# A minibinder for a Bacteroidota cAMP-binding domain

The target was a Bacteroidota cAMP-binding domain, from CRP or a regulatory subunit of cAMP-dependent protein kinases.

Target sequence: MQKDLLHHIGKFIPLNEAEQQLLVDRIRYEKIPKKGFLLQAGKVCSGRFFVISGCLRQYVMKENESEQIIQFGLPGWWICDHRSLENGEPSEYYVQATEVSEVAIIDAGVQEELFSKIPLLERYFRLIFQRAYDASLTRISLEYCISGEERYHQFAKNFPDFVQKIPQYMLASFLGLTPEFISIIRAKKKR

Starting binder: MSIEELLEQLMKEDPKVKELYEKIEEAIEEGDDEKLRKLWKEFAKEAGEFAITVNWYLPYKYNNN

Predicted starting complex, target first:
């Protein structure tokens, strides 16, 4: 649990023993039940969430009251509304566990101490954000090149446990498809 | 710019990601679907959200070359 997060950080920045111990001492760990929330729209994002096990989703509510999935958080991933966290402003996002999950949390109130005592930790998060930004842009680009049906099949082939666990409407939302379209695709494949 | 350049950069920065990516390519050639599923799970843990992008890209890469 703690080794997973320290390993992840250690890929990007060197940490001495004192810095590692400080991270262990300040990072909070929570078990979140299925459908439990780490962030609800209208609240200020309280911290940065690292997924140790389970799955999180980040979504917005559309004007028609439907959910639009922005991203999932799988083990080894970070989720945060950075604007809300950094500016102390109410978030438009929900962050919810889609199954029983364990998360490591860097609370907003602890963040400044960590950055002061481990200055390279800011570099770590800058590099993580760069990766996430690049991945998001690439995903948008591929949506122009690769059909929704192909994206679903490739995702279902290589991440079957995730696809089977996630309600179809969430998967459809994530892929930019309708649940009806996914039902059609699944009917073709099962033939 | 190009997904290939971003993937090369990621693999240069993260040797574990490179190792897993190469194993994924081998498993594809072998047709070993069970091994492939395990490798994608590990790859997602190491590469983060970029794993989804690479997953969509691989068939596109082979079809365009």
């Amino acid at each position: 649990m703690q080794k997973d997060l320290l390993h992840h950080i250690g890929k990007f920045i060197p940490l001495n023993e004192a810095e590692q111990q400080l991270l262990v001492d300040r990072i909070r760990y929570e078990k979140i039940p299925k459908k439990g929330f780490l962030l609800q729209a209208g609240k200020v994002c309280s911290g940065r969430f690292f997924v140790i096990s389970g799955c999180l989703r980040q979504y917005v509510m559309k004007e028609n009251e439907s959910e639009q999935i922005i991203q999932f958080g799988l083990p080894g991933w970070w989720i945060c509304d950075h604007r809300s966290l950094e500016n102390g402003e109410p978030s438009e996002y929900y962050v919810q566990a889609t199954e029983v999950s364990e998360v490591a949390i860097i609370d907003a109130g602890v963040q400044e101490e960590l950055f002061s005592k481990i200055p390279l930790l800011e570099r770590y998060f800058r590099l993580i954000f760069q990766r996430a930004y690049d991945a998001s842009l690439t995903r948008i680009s591929l949506e122009y090149c690769i059909s929704g049906e192909e994206r679903y099949h490739q995702f279902a082939k290589n991440f079957p446990d995730f696809v089977q666990k996630i309600p179809q409407y969430m998967l459809a939302s994530f892929l930019g498809l309708t649940p009806e379209f996914i039902s059609i695709i699944r009917a073709k494949k099962k033939r | 710019m190009s997904i290939e350049e971003l993937l090369e950069q990621l693999m240069k920065e993260d040797p574990k990601v490179k190792e897993l990516y190469e194993k994924i390519e081998e498993a594809i050639e072998e047709g070993d679907d069970e091994k492939l599923r395990k490798l994608w799970k590990e790859f997602a843990k190491e590469a983060g959200e970029f794993a989804i992008t690479v997953n969509w890209y691989l068939p596109y890469k082979y079809n365009n070359n």

Every structure and outcome here came from computer prediction, with nothing measured in a laboratory.

## Helices 1 and 4 along the target's helical face

The first variant changed binder Leu6, which lay against target Asp134, to Gln. The modelled interaction became far weaker, and the binder had no reliable placement. A polar amide may have suited this spot less well than leucine's hydrocarbon.

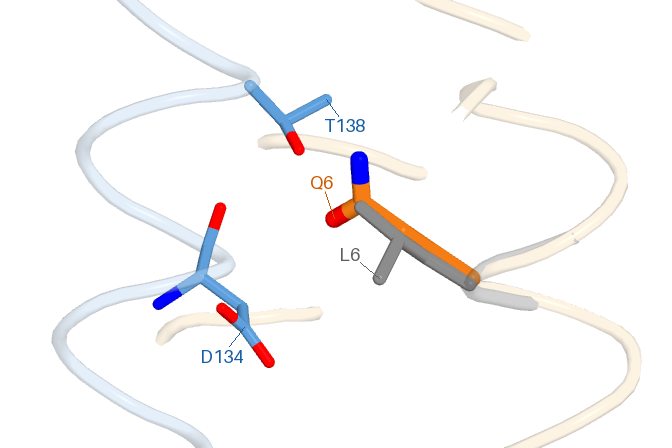
Leu6 to Gln, overlaid on the earlier pose, with the old side chain gray, the new orange, and target Asp134 and Thr138 blue. In every panel, a dashed line is a polar contact in that particular model; the text follows the consensus of the predictions, so the two can differ.

Next came Ser2 to Leu, Thr53 to Ser and Trp56 to Tyr. Ser2 had no consistent partner, Thr53 touched target Thr138 and Arg139, and Trp56 met target Arg139, Arg151 and Leu175. The predicted interaction strengthened, and all three were kept. Leu2 reached target Thr138, while Ser53 hydrogen-bonded to it and to the target backbone at Ala135 and Arg139. Tyr56 lay among target Arg139, Leu142, Arg151 and Phe155. Smaller side chains may have seated helix 4 better, though no single change could be credited.

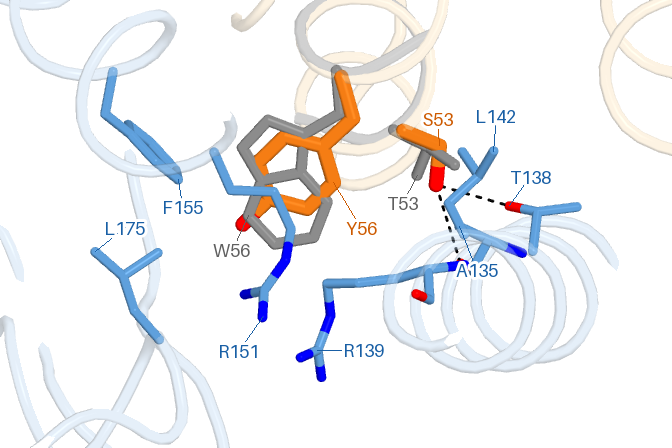
Trp56 to Tyr and Thr53 to Ser, with target Thr138, Arg139 and Arg151.

Phe50 to Leu, Tyr56 back to Trp and Pro59 to Thr altered contacts with target Ala135, the Arg151 patch and Gln154, respectively. The result was a much weaker modelled interaction with no dependable pose. Trp56 had been tolerated before, which cast more suspicion on the other two.

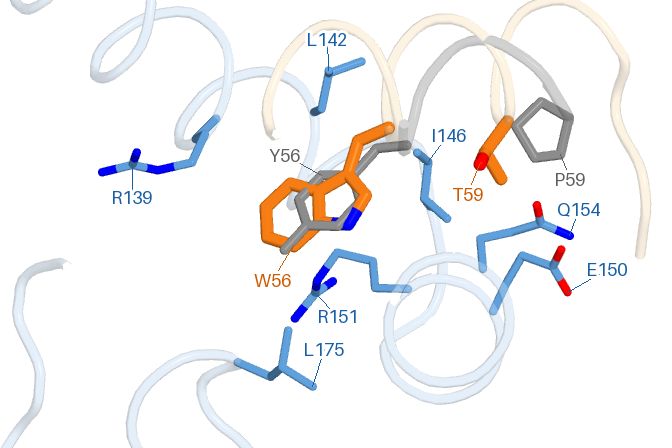
Tyr56 to Trp and Pro59 to Thr, with target Arg139, Arg151 and Gln154.

Binder Glu49, which touched target Trp77 and Ala135 and formed a salt bridge with Arg139, was changed to Pro. This strengthened the computed interaction and became the best design so far. Pro49 kept the packing without the salt bridge. Proline often suits the start of a helix and may have steadied helix 4.

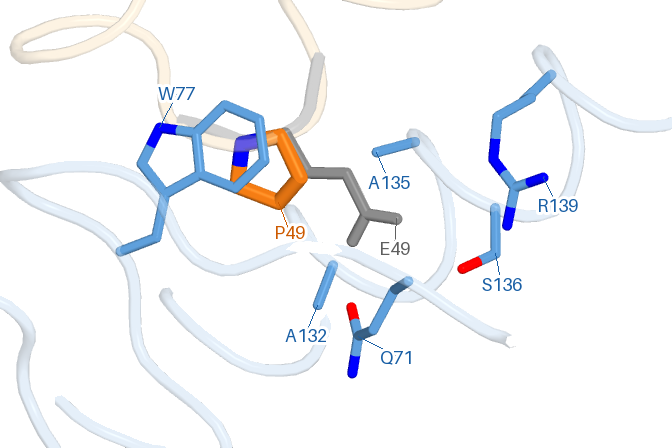
Glu49 to Pro, with target Trp77, Ala135 and Arg139.

Phe50 to Tyr added a hydroxyl to the ring resting on target Ala135. The modelled interaction weakened. Tyr50 also reached target Arg131 and Asp134, but partly burying a polar group may have outweighed the extra contact.

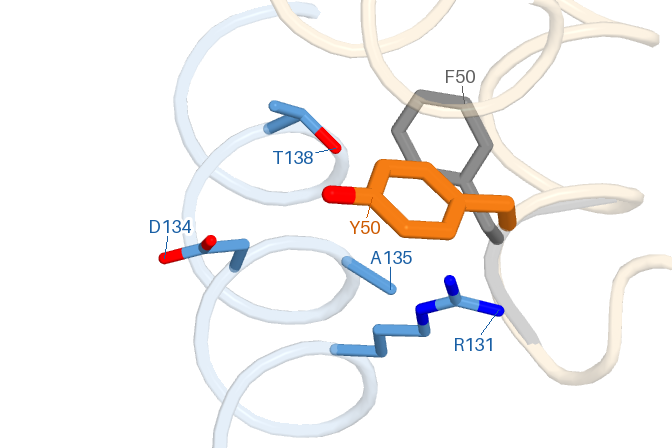
Phe50 to Tyr, with target Arg131, Asp134 and Ala135.

## Near target Lys157 and Phe155

Binder Leu36, which only grazed target Lys157, was changed to Phe. Predicted binding fell sharply, leaving the placement uncertain. So slight a contact did not explain the loss; the ring may have disturbed the binder's own packing.

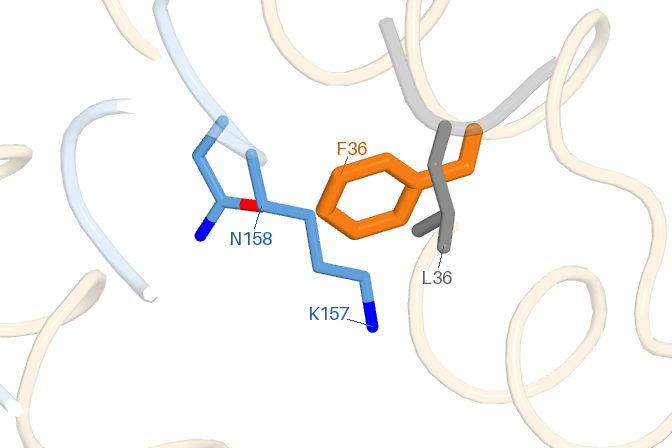
Leu36 to Phe, with target Lys157 and Asn158.

Asp33 to Asn was paired with Ile52 to Met. Asp33 brushed target Lys157, while Ile52 sat against target Trp77, Arg139 and Phe155. The modelled interaction was far weaker, with no settled pose. Flexible methionine may have fitted less snugly than branched isoleucine, although the lost charge could also have mattered.

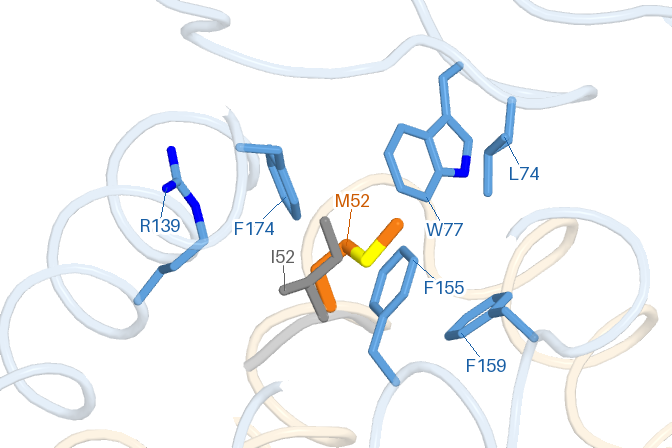
Ile52 to Met, with target Trp77, Arg139 and Phe155.

## Around target Arg131

Leu2 to Phe and Phe50 to Pro replaced residues touching target Thr138 and Ala135, respectively. Together they weakened the computed interaction. Phe2 met target Ser141, and Pro50 met target Arg131 and Ala135. Binder Leu6, Ile52 and Ser53 each lost contacts, suggesting that the helices had shifted.

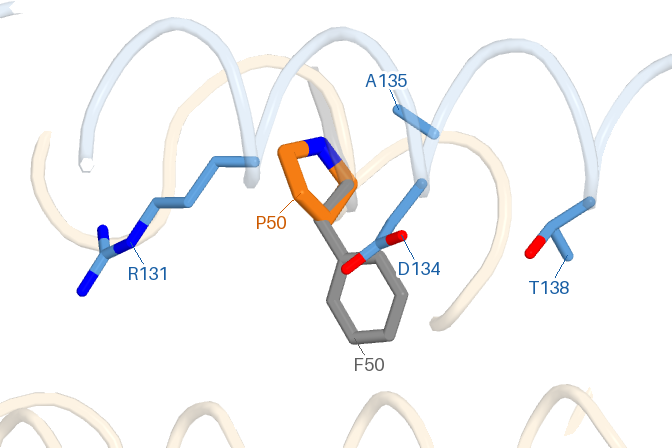
Phe50 to Pro, with target Arg131 and Ala135.

Glu13 to Arg reversed a binder charge just within reach of target Arg131. A large drop in predicted binding followed, and no clear pose emerged. Repulsion between the arginines was a plausible cause.

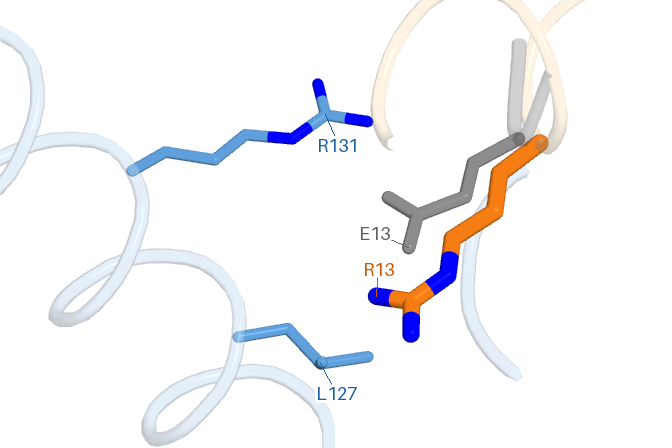
Glu13 to Arg, overlaid on the earlier pose, with target Leu127 and Arg131.

## Helix 4 and the end of helix 3

Glu46 to Trp and Tyr57 to Trp came together. Glu46 formed a salt bridge with target Lys11, and Tyr57 skimmed target Leu142. The modelled interaction weakened greatly, and the binder could not be placed reliably. The missing charge pair or the added bulk may have been responsible.

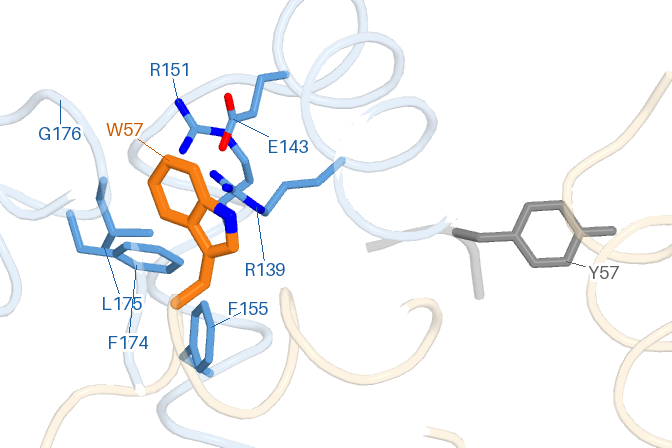
Tyr57 to Trp, overlaid on the earlier pose, with target Arg139, Arg151 and Leu175.

Glu46 to Trp recurred alongside Gly48 to Ile and Tyr60 to Leu. Loop residue Gly48 lightly touched target Trp77, and Tyr60 rested on target Ile146. Again the predicted interaction was far weaker and the pose unresolved. Both variants removed the partner of target Lys11, though replacing a flexible glycine might also have strained the loop.

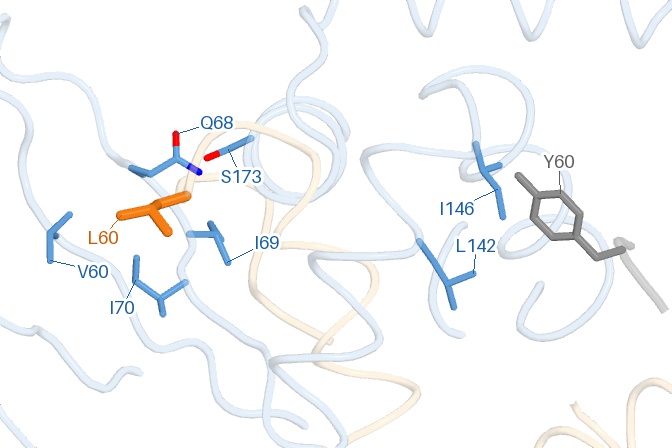
Tyr60 to Leu, overlaid on the earlier pose, with target Leu142 and Ile146.

Another variant combined Ser53 back to Thr with Asn55 to Asp. Ser53 hydrogen-bonded around target Thr138, while Asn55 bonded to target Gln154 and Asn158 and touched Phe159. Computed binding dropped steeply, without a trustworthy pose. Since the starting design accommodated Thr53, a negative charge beside the target's Phe159 was the likelier, though unproven, cause.

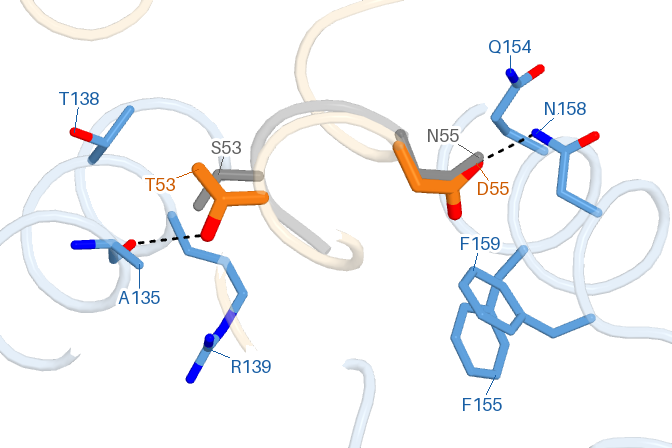
Ser53 to Thr and Asn55 to Asp, with target Thr138, Gln154 and Asn158.

## Helix 3 against target Asn158 and Phe159

Leu10 to Gln accompanied Trp40 to His. Leu10 scarcely met target Arg131, whereas Trp40 covered target Asn158 and Phe159 and hydrogen-bonded to the former. The modelled interaction grew much weaker, leaving no credible placement. Both changes removed hydrophobic surface that may have supported the fold or the interface.

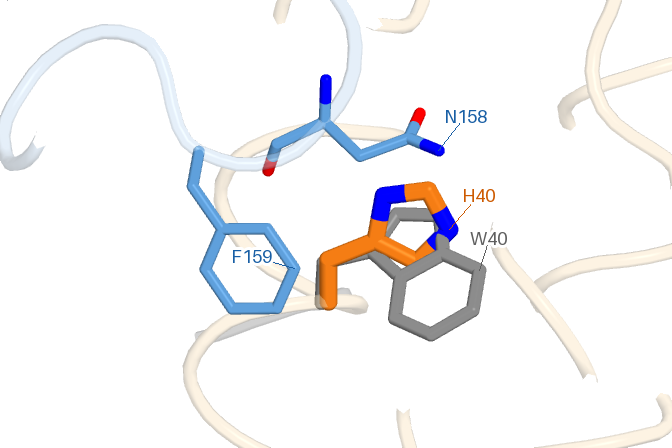
Trp40 to His, overlaid on the earlier pose, with target Asn158 and Phe159.

Binder Ala44, which touched target Phe159 and bonded through its backbone to target Trp77, was changed to Phe. The predicted interaction weakened. Phe44 kept those contacts and added packing against target Leu74, Trp77 and Phe155, but binder Trp40 and Asn55 lost touch with target Phe159. The ring probably crowded out its neighbours.

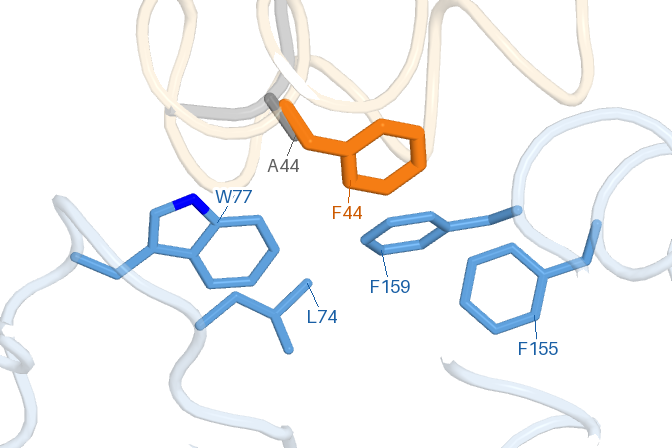
Ala44 to Phe, with target Leu74, Trp77, Phe155 and Phe159.

Trp40 to Glu and Glu46 to Arg replaced the ring on target Phe159 and the acid paired with target Lys11. Modelled binding was far weaker, with no convincing pose. Lost aromatic packing and repulsion from the lysine were both plausible reasons.

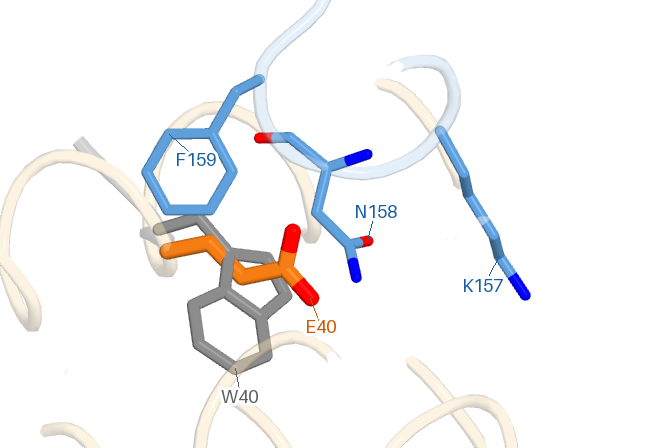
Trp40 to Glu, overlaid on the earlier pose, with target Asn158 and Phe159.

## Beside target Pro160 and Asp134

Gln9 to Lys came with Arg37 to Lys. Gln9 had no lasting target contact, while Arg37 touched target Pro160 and formed a salt bridge with Asp161. The modelled interaction got stronger, making this the best design so far. Lys9 still lacked a steady partner and Lys37 kept only target Pro160, so the contacts did not explain the gain.

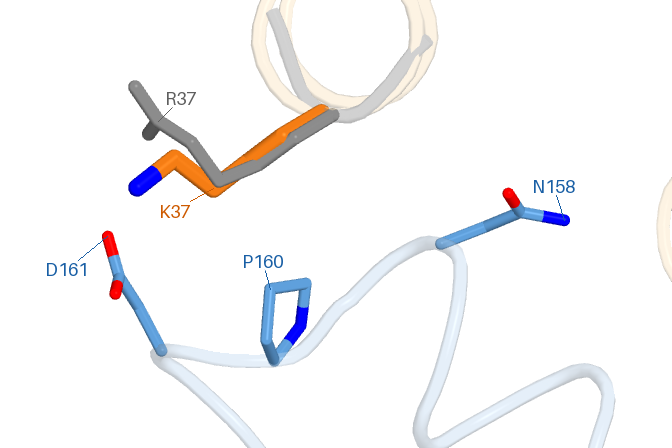
Arg37 to Lys, with target Pro160 and Asp161.

Leu6 to Gln returned, now with Phe50 to Leu. Leu6 lay on target Asp134, and Phe50 on target Ala135 and Thr138. The pair gave a weaker computed interaction. Both replacements kept those partners, but binder Ser53 lost its hydrogen bonds to target Ala135 and Thr138, perhaps because helix 4 sat differently.

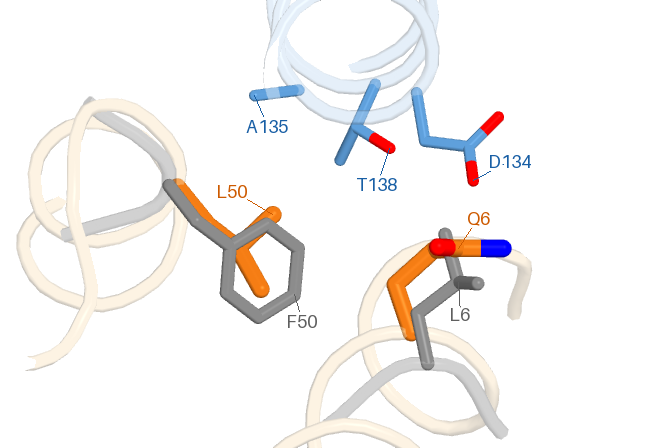
Phe50 to Leu and Leu6 to Gln, with target Asp134, Ala135 and Thr138.

Glu13 to Lys and Lys37 to Gln altered residues that grazed target Arg131 and touched target Pro160, respectively. The predicted interaction weakened sharply, and the placement became uncertain. As with Arg13, a positive charge may have repelled target Arg131, though Gln37 could have contributed.

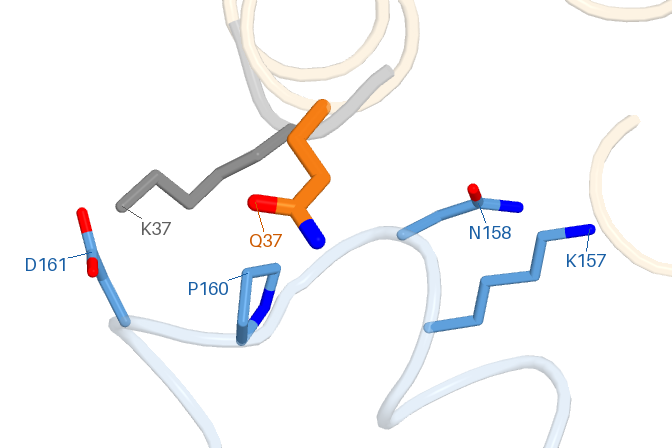
Lys37 to Gln, with target Pro160 and Asp161.

## The whole interface

The best design overall carried Ser2 to Leu, Gln9 to Lys, Arg37 to Lys, Glu49 to Pro, Thr53 to Ser and Trp56 to Tyr. Its modelled interaction was far stronger than the starting design's, and its interface was predicted with moderate confidence.

Final binder: MLIEELLEKLMKEDPKVKELYEKIEEAIEEGDDEKLKKLWKEFAKEAGPFAISVNYYLPYKYNNN

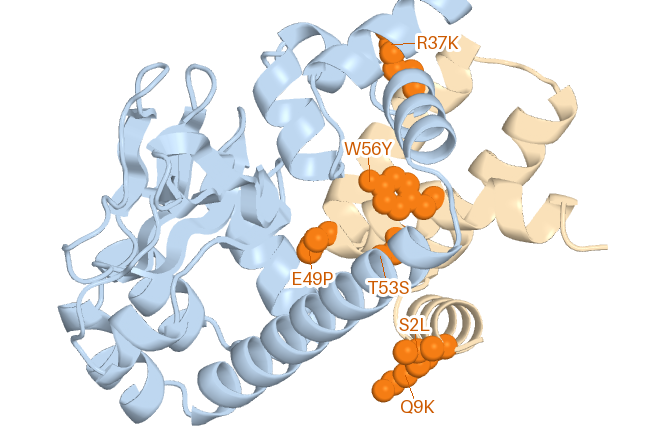
The final complex, with the target pale blue, the binder pale orange and the changed side chains as orange spheres.

The predictions favored a closely fitted helix 4, with binder Pro49 and branched Ile52 against target Trp77, and nonpolar, aromatic Phe50 over target Ala135. Small, hydrogen-bonding Ser53 lay by target Thr138, neutral Asn55 by target Gln154 and Asn158, and aromatic Tyr56 against target Leu142 and Arg151. On helix 3, they favored large Trp40 and small Ala44 at target Phe159, with acidic Glu46 facing target Lys11. On helix 1, they favored hydrophobic Leu6 against target Asp134. Support for binder positions 40, 46, 52, 53, 55 and 56 came only from combined changes.

The predictions disfavored a positive charge at binder position 13, glutamine at 6, phenylalanine at 36 or 44, and every variant that replaced Phe50. Extra contacts alone were a poor guide: Tyr50 and Phe44 each touched more of the target, yet weakened the modelled interaction.